Minibinder design against a [ribosomal protein bS18]-alanine N-acetyltransferase

The target is [ribosomal protein bS18]-alanine N-acetyltransferase from Fastidiosibacteraceae.

Target sequence: MTINIRLAQTKDVPALIEIENALFNGDKLSKAQFYYHIRSLKNELFVAYEHHEITGYILLFIHRHSARIYSLAVSPNHQGKGIACELMMHTIHHLGANIRNVFLEVNTNNLKAIHLYQKLGFGVSKTIHNYYDNGDSAYRMKKALTQT

Starting binder sequence: MDSLYELEPERSEYDGVRAFYDARRNRLYVDFEGRRYVFDVREEDDDGFYVPDYDGNVGVVYDADRRSFFLMLYSEREQEWFTALFNASDYRIR

Here is the predicted structure of the unmutated complex.
């Protein structure tokens, strides 16, 4: 099945907040952060959608030669459909030719996400202790983009 | 002097960043990698703060519910992105 992806619009913000509230207790993106990123000329916020329903999103910070996948979320009702993978692949392929590195942080306990990122060519580059509000550690994972 | 207060980091991925709030001007100053970035603070806007005449290495969003500044920092030295959260709970904004 085709997974539809587009840049987020301000009308999407209520749905994005709903996804945040369903998935996270802390470390949630705020309404203000979503509006800022939607309006940003540098940062990219993509949504996955089915008909009129937002099913997931991915947020990237982009500057110079580096991109950071800051947040990636899939609505609980739409998990297991490959939406996270498609969001990752779409945004990485959408990056400009000058981007040499992509990286992210992931909870060291989130084995499913870690395995997905490894399959997409990310490797653990360091551990960041006490990264999350609850004291959990994160892996920083990095993918180098080959210029060809 | 009496209007400029150094903020404490609530969480920071980068040790080389300092933030100051000027209550008289409603301005945030961010000292990062040898440069001072200046942001006008407006609680009524849901937008982050943007300074178009800077190099784009620092972005700021004010989170009124948390009473904190969320910083997006691109380090030229490290060639990496960092984030930081600076507490503003002890200061009145506006």
């Amino acid at each position: 099945m085709t997974i539809n992806i587009r840049l987020a619009q301000t009308k999407d913000v209520p749905a994005l907040i709903e996804i945040e509230n369903a998935l996270f207790n802390g470390d949630k993106l705020s309404k203000a952060q979503f509006y800022y990123h939607i309006r940003s000329l540098k940062n990219e916020l993509f949504v996955a959608y089915e008909h009129h329903e937002i099913t997931g999103y991915i947020l990237l910070f982009i500057h110079r030669h580096s991109a950071r996948i800051y947040s990636l979320a899939v609505s609980p009702n739409h998990q297991g459909k490959g939406i996270a993978c498609e969001l990752m692949m779409h945004t990485i392929h959408h990056l400009g030719a000058n981007i040499r590195n992509v990286f992210l942080e992931v909870n060291t306990n989130n084995l499913k996400a870690i395995h997905l990122y490894q399959k997409l060519g990310f490797g653990v580059s360091k551990t960041i202790h006490n990264y999350y509000d609850n004291g959990d550690s994160a892996y920083r994972m990095k993918k180098a983009l080959t210029q060809t | 002097m009496d209007s400029l207060y150094e903020l404490e980091p609530e969480r920071s991925e980068y040790d080389g960043v300092r933030a100051f709030y000027d209550a008289r001007r409603n301005r945030l100053y961010v000292d990062f990698e040898g440069r001072r970035y200046v942001f006008d603070v407006r609680e009524e806007d849901d937008d982050g703060f943007y300074v178009p005449d800077y190099d784009g290495n620092v972005g700021v969003v004010y989170d009124a519910d948390r009473r904190s500044f969320f910083l997006m920092l691109y380090s030229e030295r490290e060639q990496e992105w960092f984030t930081a959260l600076f507490n503003a709970s002890d200061y009145r904004i506006r």

All structures and effects on binding described here are computed predictions, not measurements.

1. The first candidate carries Glu13→Pro and Tyr62→Leu. Binder Glu13, in a loop, forms a salt bridge with target Arg68 and hydrogen-bonds to and packs against Tyr131, while binder Tyr62 only grazes target Ala32. The pair is computed to be strongly unfavorable, and the starting binder remains the working design. No reliable complex emerges. Proline can supply neither the charge nor the side-chain hydrogen bond, a likely cause, though Leu62 may contribute.

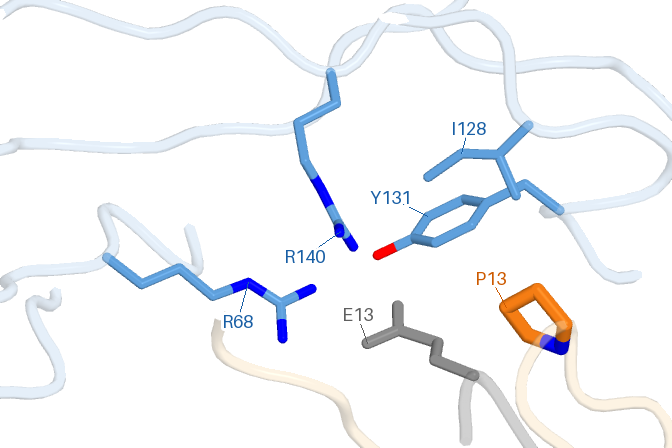
Glu13→Pro beside target Arg68 and Tyr131, with the old side chain gray, the new one orange and target residues blue. These views use one predicted model apiece and draw its polar contacts as dashes; the text follows the consensus of the predictions, so the two can differ.

2. Next come Arg66→Ala and Phe82→Trp. Binder Arg66 lightly touches target Asp133, and Phe82 brushes target Arg68 and Arg140. The change is computed to be neutral and is not kept. Ala66 has no consistent contact, and Trp82 stays as peripheral as phenylalanine, which probably explains the indifference.

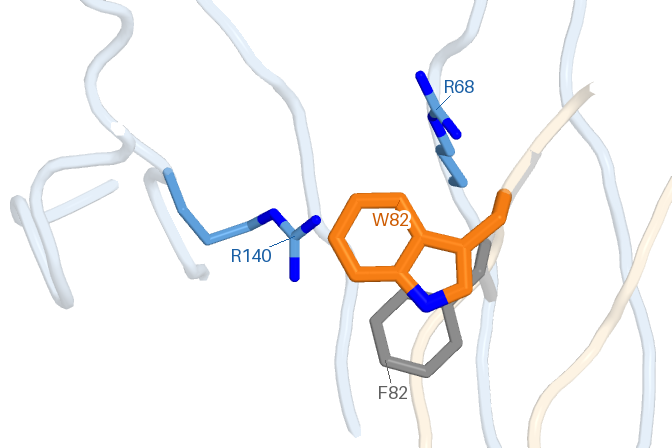
Phe82→Trp near target Arg68 and Arg140.

3. This candidate combines Asp55→Thr with Phe70→Asn. Binder Asp55 just reaches target His63 and Arg64, while Phe70, on a binder strand, packs against target Gln33 and Tyr70. Computed to be highly unfavorable, the pair is dropped. The binder has no dependable placement, plausibly because a small polar amide cannot replace the ring's nonpolar packing.

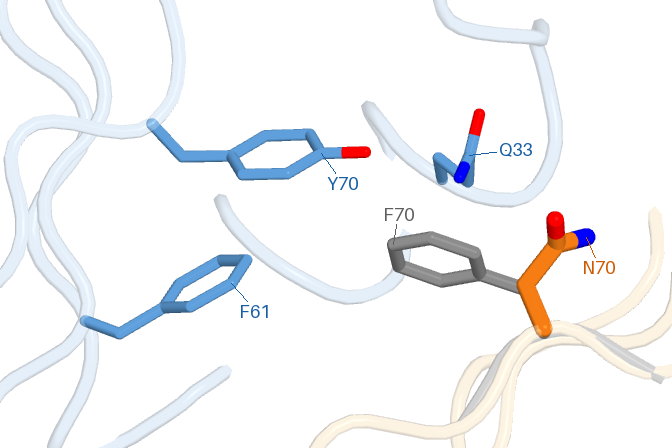
Phe70→Asn, laid onto the earlier pose, with target Gln33, Phe61 and Tyr70.

4. Met72→Ser is paired with Gln79→Arg. Binder Met72 lies against target Tyr36, His37 and Phe61, and Gln79 skims target Ser66. The result is computed to be strongly unfavorable and is discarded. No convincing pose is found. Serine is probably too short and polar to fill the space among these rings, although Arg79 could share the blame.

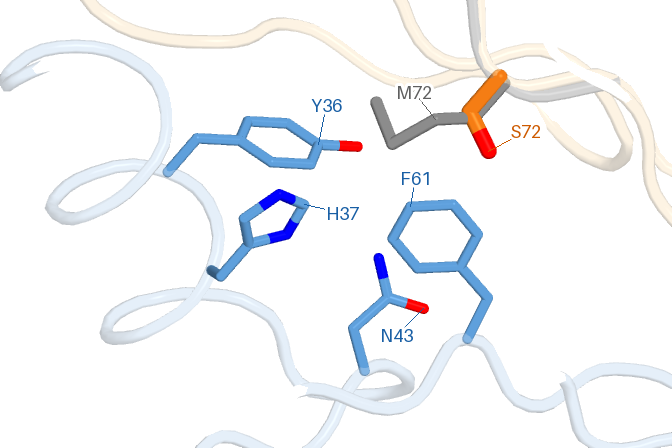
Met72→Ser, laid onto the earlier pose, among target Tyr36, His37 and Phe61.

5. Here the replacements are Phe49→Met and Val61→Ile. Binder Phe49 has no steady contact, whereas Val61 sits against Ala32, Gln33 and Tyr36 on a target helix. Together they are computed to be unfavorable, so the starting binder stays. The docking becomes uncertain. Isoleucine's extra carbon may crowd a close fit, or Met49 may disturb its own loop.

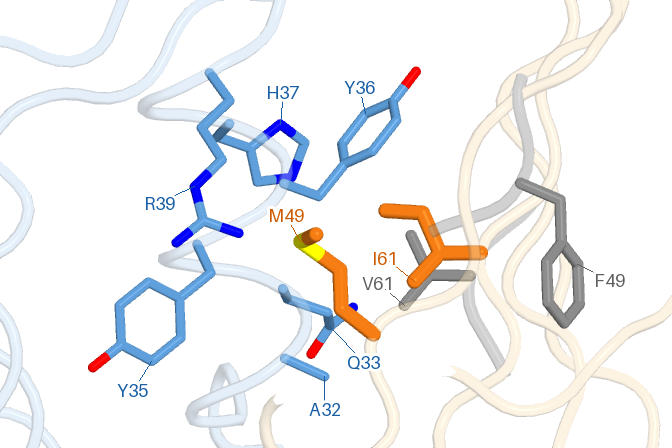
Val61→Ile and Phe49→Met with target residues including Ala32, Gln33 and Tyr36.

6. Gly56→Asn accompanies Gln79→Glu. Binder Gly56, in a loop, grazes target Lys42 and His63, and Gln79 has only its faint contact with target Ser66. This candidate is computed to be strongly favorable and becomes the working design. Three binder residues gain hydrogen bonds through their backbones: Asn56 to target His63, Glu79 to Ser66 and Tyr54 to Lys42. The replacements may therefore help by positioning the main chain, and the added negative charge may suit a site rich in arginine. Neither can be credited alone.

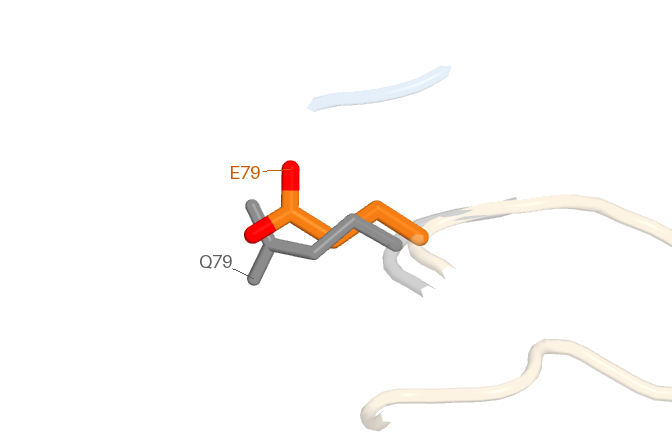
Gln79→Glu, with no target residue close enough to be drawn.

7. The next pair is Asn57→Ser and Gly59→Ala. Binder Asn57 hydrogen-bonds to target His63, and Gly59 barely reaches target Tyr36. The effect is computed to be unfavorable, leaving the working design unchanged. Ala59 packs on Tyr36, but Ser57 only brushes His63, and binder Tyr54 loses its backbone bond to target Lys42. The added packing apparently does not repay two lost hydrogen bonds.

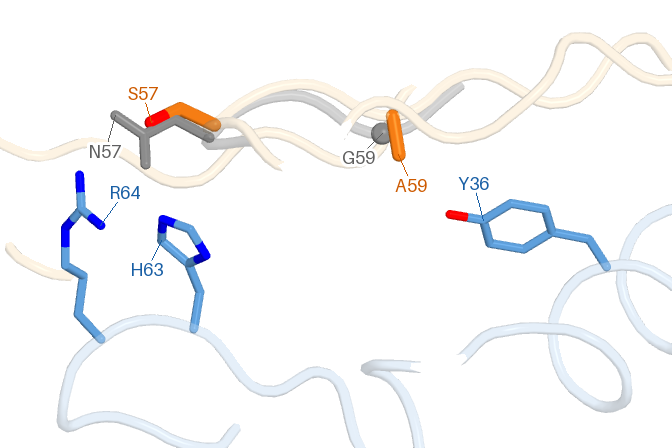
Asn57→Ser and Gly59→Ala with target Tyr36, His63 and Arg64.

8. The same positions now take Asn57→Lys and Gly59→Ser, again replacing the binder's hydrogen-bond partner for target His63 and the glycine beside target Tyr36. This version is also computed to be unfavorable and is set aside. Ser59 hydrogen-bonds to Tyr36, and binder Asn56 gains contacts with target Lys42 and Ile62. However, Lys57 hardly touches His63, the Tyr54 backbone bond disappears, and binder Tyr74 leaves target Arg64. Lysine's length and charge may fit poorly here.

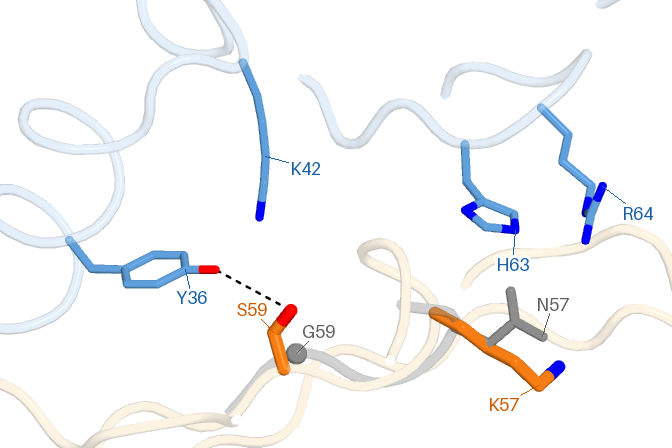
Asn57→Lys and Gly59→Ser with target Tyr36, Lys42, His63 and Arg64.

9. Tyr50→Asp comes with Asn57→Gln. Binder Tyr50 has no regular target contact, and Asn57 holds its hydrogen bond to target His63. The combination is computed to be unfavorable and is not adopted. Asp50 grazes target Tyr36, while Gln57, one carbon longer than asparagine, fails to keep the His63 bond. Binder Tyr54 again loses its bond to target Lys42. Three substitutes with the same losses suggest that asparagine's exact reach matters, though each comes with a second replacement.

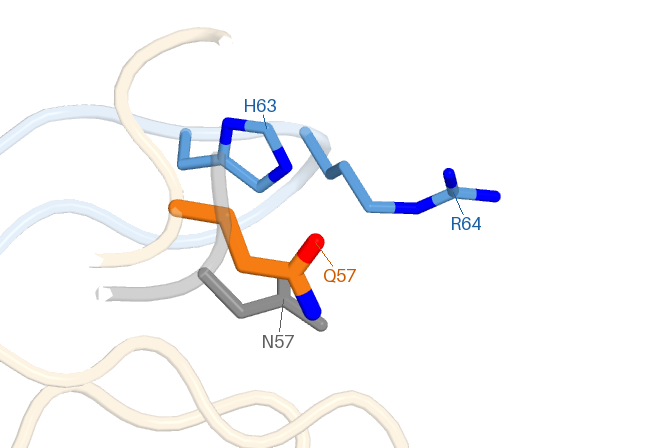
Asn57→Gln beside target His63 and Arg64.

10. This candidate introduces Val51→Ala and Asp63→Ser. Binder Val51 lightly contacts target Tyr36, and Asp63 skirts target Ser30 and Gln33. The outcome is computed to be neutral, and the working design stands. Ala51 remains marginal, Ser63 hydrogen-bonds to Ser30, and binder Arg66 gains contacts with target Lys28, Leu29 and Ser30. These additions bring no predicted benefit, perhaps because they lie at the rim, where water competes for polar groups.

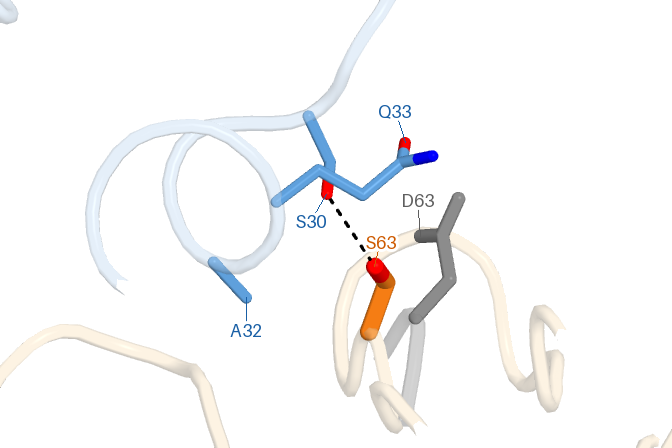
Asp63→Ser near target Ser30, Ala32 and Gln33.

11. Arg25→Glu is combined with Trp81→His. Binder Arg25 makes no lasting contact. Trp81 packs against target Phe61, Ile62, His63 and Arg68, hydrogen-bonds to the backbones of Phe61 and Ser66, and bonds to Arg68 through its own backbone. The pair is computed to be favorable and is carried into the working design. His81 gives up the Phe61 hydrogen bond, keeps the other contacts and adds packing on Ser66 and Ala67. The smaller ring may nestle more closely against these strands and their connecting loop. Glu25 also lacks steady contact, but its charge reversal could contribute from a distance.

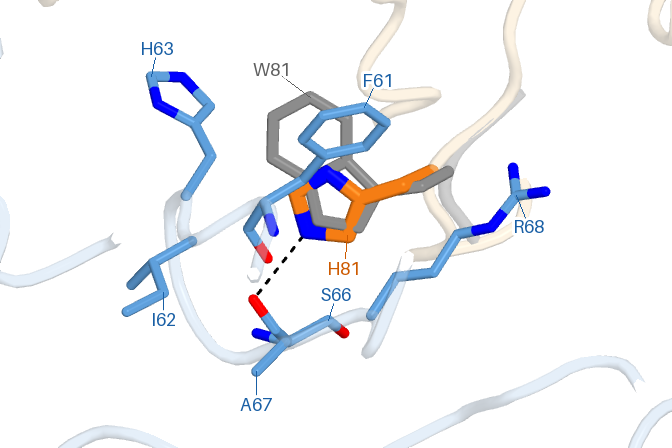
Trp81→His among target Phe61, Ile62, His63, Ser66, Ala67 and Arg68.

12. The replacements here are Met72→Gln and Leu85→Arg. Binder Met72 rests on target Tyr36 and Phe61, and Leu85 has no stable contact. They are computed to be unfavorable and are left out. Gln72 keeps Phe61 and hydrogen-bonds to target Asn43, and Arg85 bonds to target Gln33. Yet Gln72 no longer packs on Tyr36, and binder Tyr54 loses its packing on target Tyr36 and Ser40 and its bond to Lys42. As with serine, a polar group seems a poor substitute for methionine between aromatic rings.

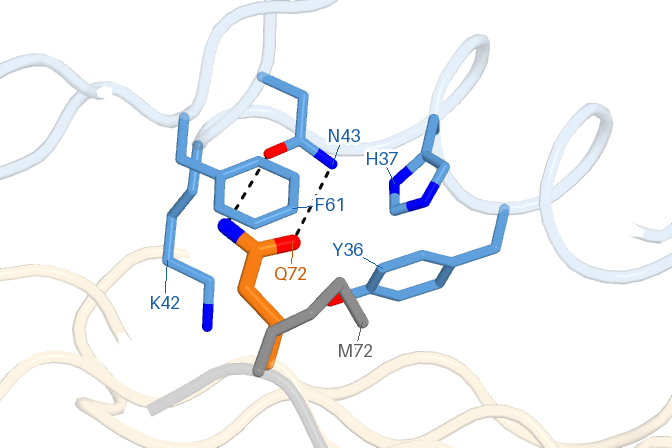
Met72→Gln with target residues including Tyr36, Asn43 and Phe61.

13. Pro9→Val joins Phe82→Tyr. Binder Pro9 has no consistent target contact, and Phe82 lies at the fringe of target Arg68 and Arg140. The candidate is computed to be unfavorable and goes no further. Val9 gains no steady contact, and Tyr82 grazes only Arg68. Binder Glu79 loses its backbone bond to target Ser66, while His81 gains contacts with target Ser66 and Phe103. These mixed changes do not clearly explain the result.

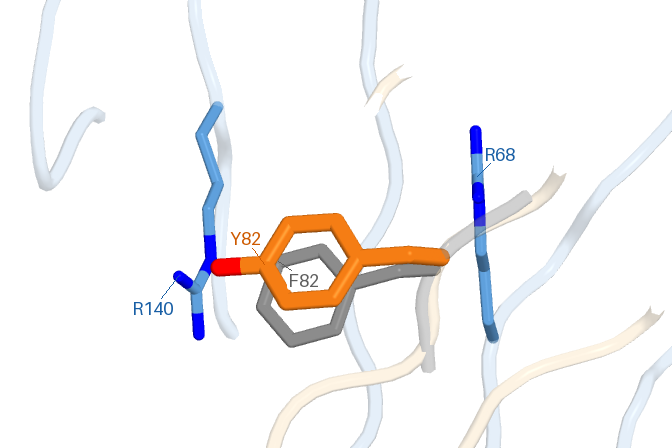
Phe82→Tyr near target Arg68 and Arg140.

14. Phe70→Met and Tyr74→Glu alter the same binder strand. Phe70 packs on target Gln33, Phe61 and Tyr70, and Tyr74 on target His63 and Arg64. The change is computed to be strongly unfavorable, and the working design is retained. The pose shifts: Met70 keeps only Phe61, and Glu74 hydrogen-bonds to target His65 and Ser66. Binder Tyr54, Asn57 and Glu79 all lose hydrogen bonds. The two flat rings probably help hold the binder in register, though their roles cannot be separated.

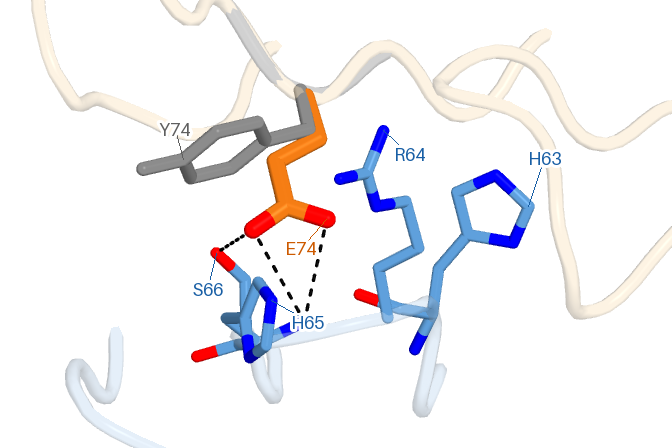
Tyr74→Glu, with the old binder laid onto the new pose, beside target His63, Arg64, His65 and Ser66.

15. Asp63→Tyr is tried with Glu79→Gln. Binder Asp63 just touches target Ser30, and Glu79 bonds through its backbone to target Ser66. Their joint effect is computed to be highly unfavorable, and neither is kept. No trustworthy pose remains. Tyrosine may be too bulky where serine is tolerated, and restoring Gln79 may undo part of the earlier gain.

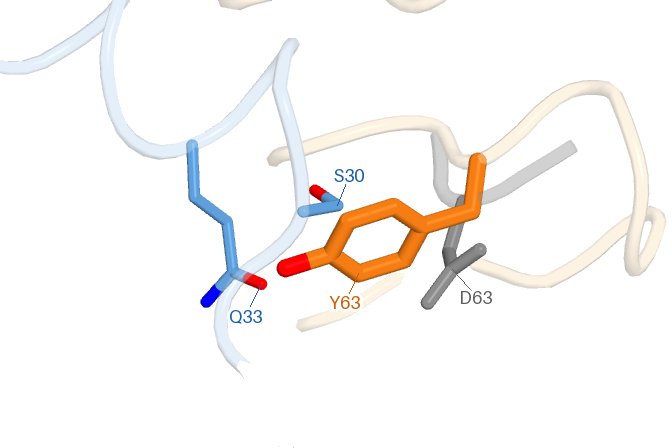
Asp63→Tyr, laid onto the earlier pose, near target Ser30 and Gln33.

The best design is candidate 11, which carries Arg25→Glu, Gly56→Asn, Gln79→Glu and Trp81→His. It is computed to be far more favorable than the starting binder, with a confidently predicted interface.

Final binder sequence: MDSLYELEPERSEYDGVRAFYDARENRLYVDFEGRRYVFDVREEDDDGFYVPDYDNNVGVVYDADRRSFFLMLYSEREEEHFTALFNASDYRIR

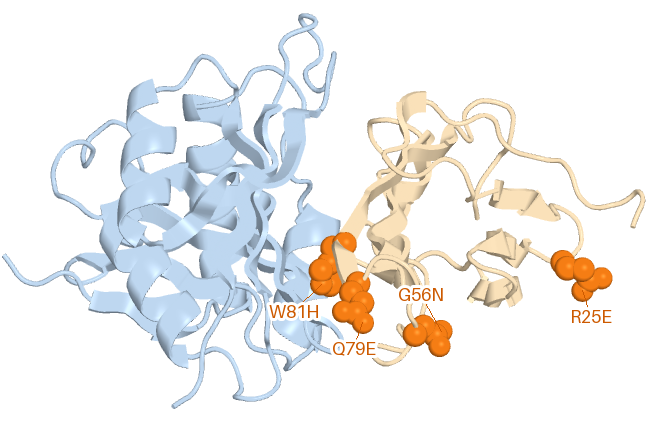
The final complex, with the target pale blue, the binder pale orange and side chains that differ from the start as orange spheres.

For this target, the predictions favor a nonpolar binder face over the helix bearing Gln33 and Tyr36 and the strands bearing Phe61 and Tyr70. On the binder, that means compact valine at 61, an aromatic ring at 70 and methionine at 72, supported by Tyr54 and Thr83. Along target residues 61–68, they favor binder Asn57 for its hydrogen bond, Tyr74 for packing and histidine at 81, with Asn56 and Glu79 making backbone bonds. Acidic binder residues meet the target's arginines: Glu13 with Arg68, Glu76 with Arg64 and Glu80 with Arg140.

Because replacements come in pairs, individual preferences remain inferences. The predictions argue against polar residues at binder positions 70 and 72, replacing Glu13, Asn57 or Tyr74, and added bulk at 59, 61 or 63. New hydrogen bonds at the rim are not expected to make up for lost central packing or lost backbone bonds.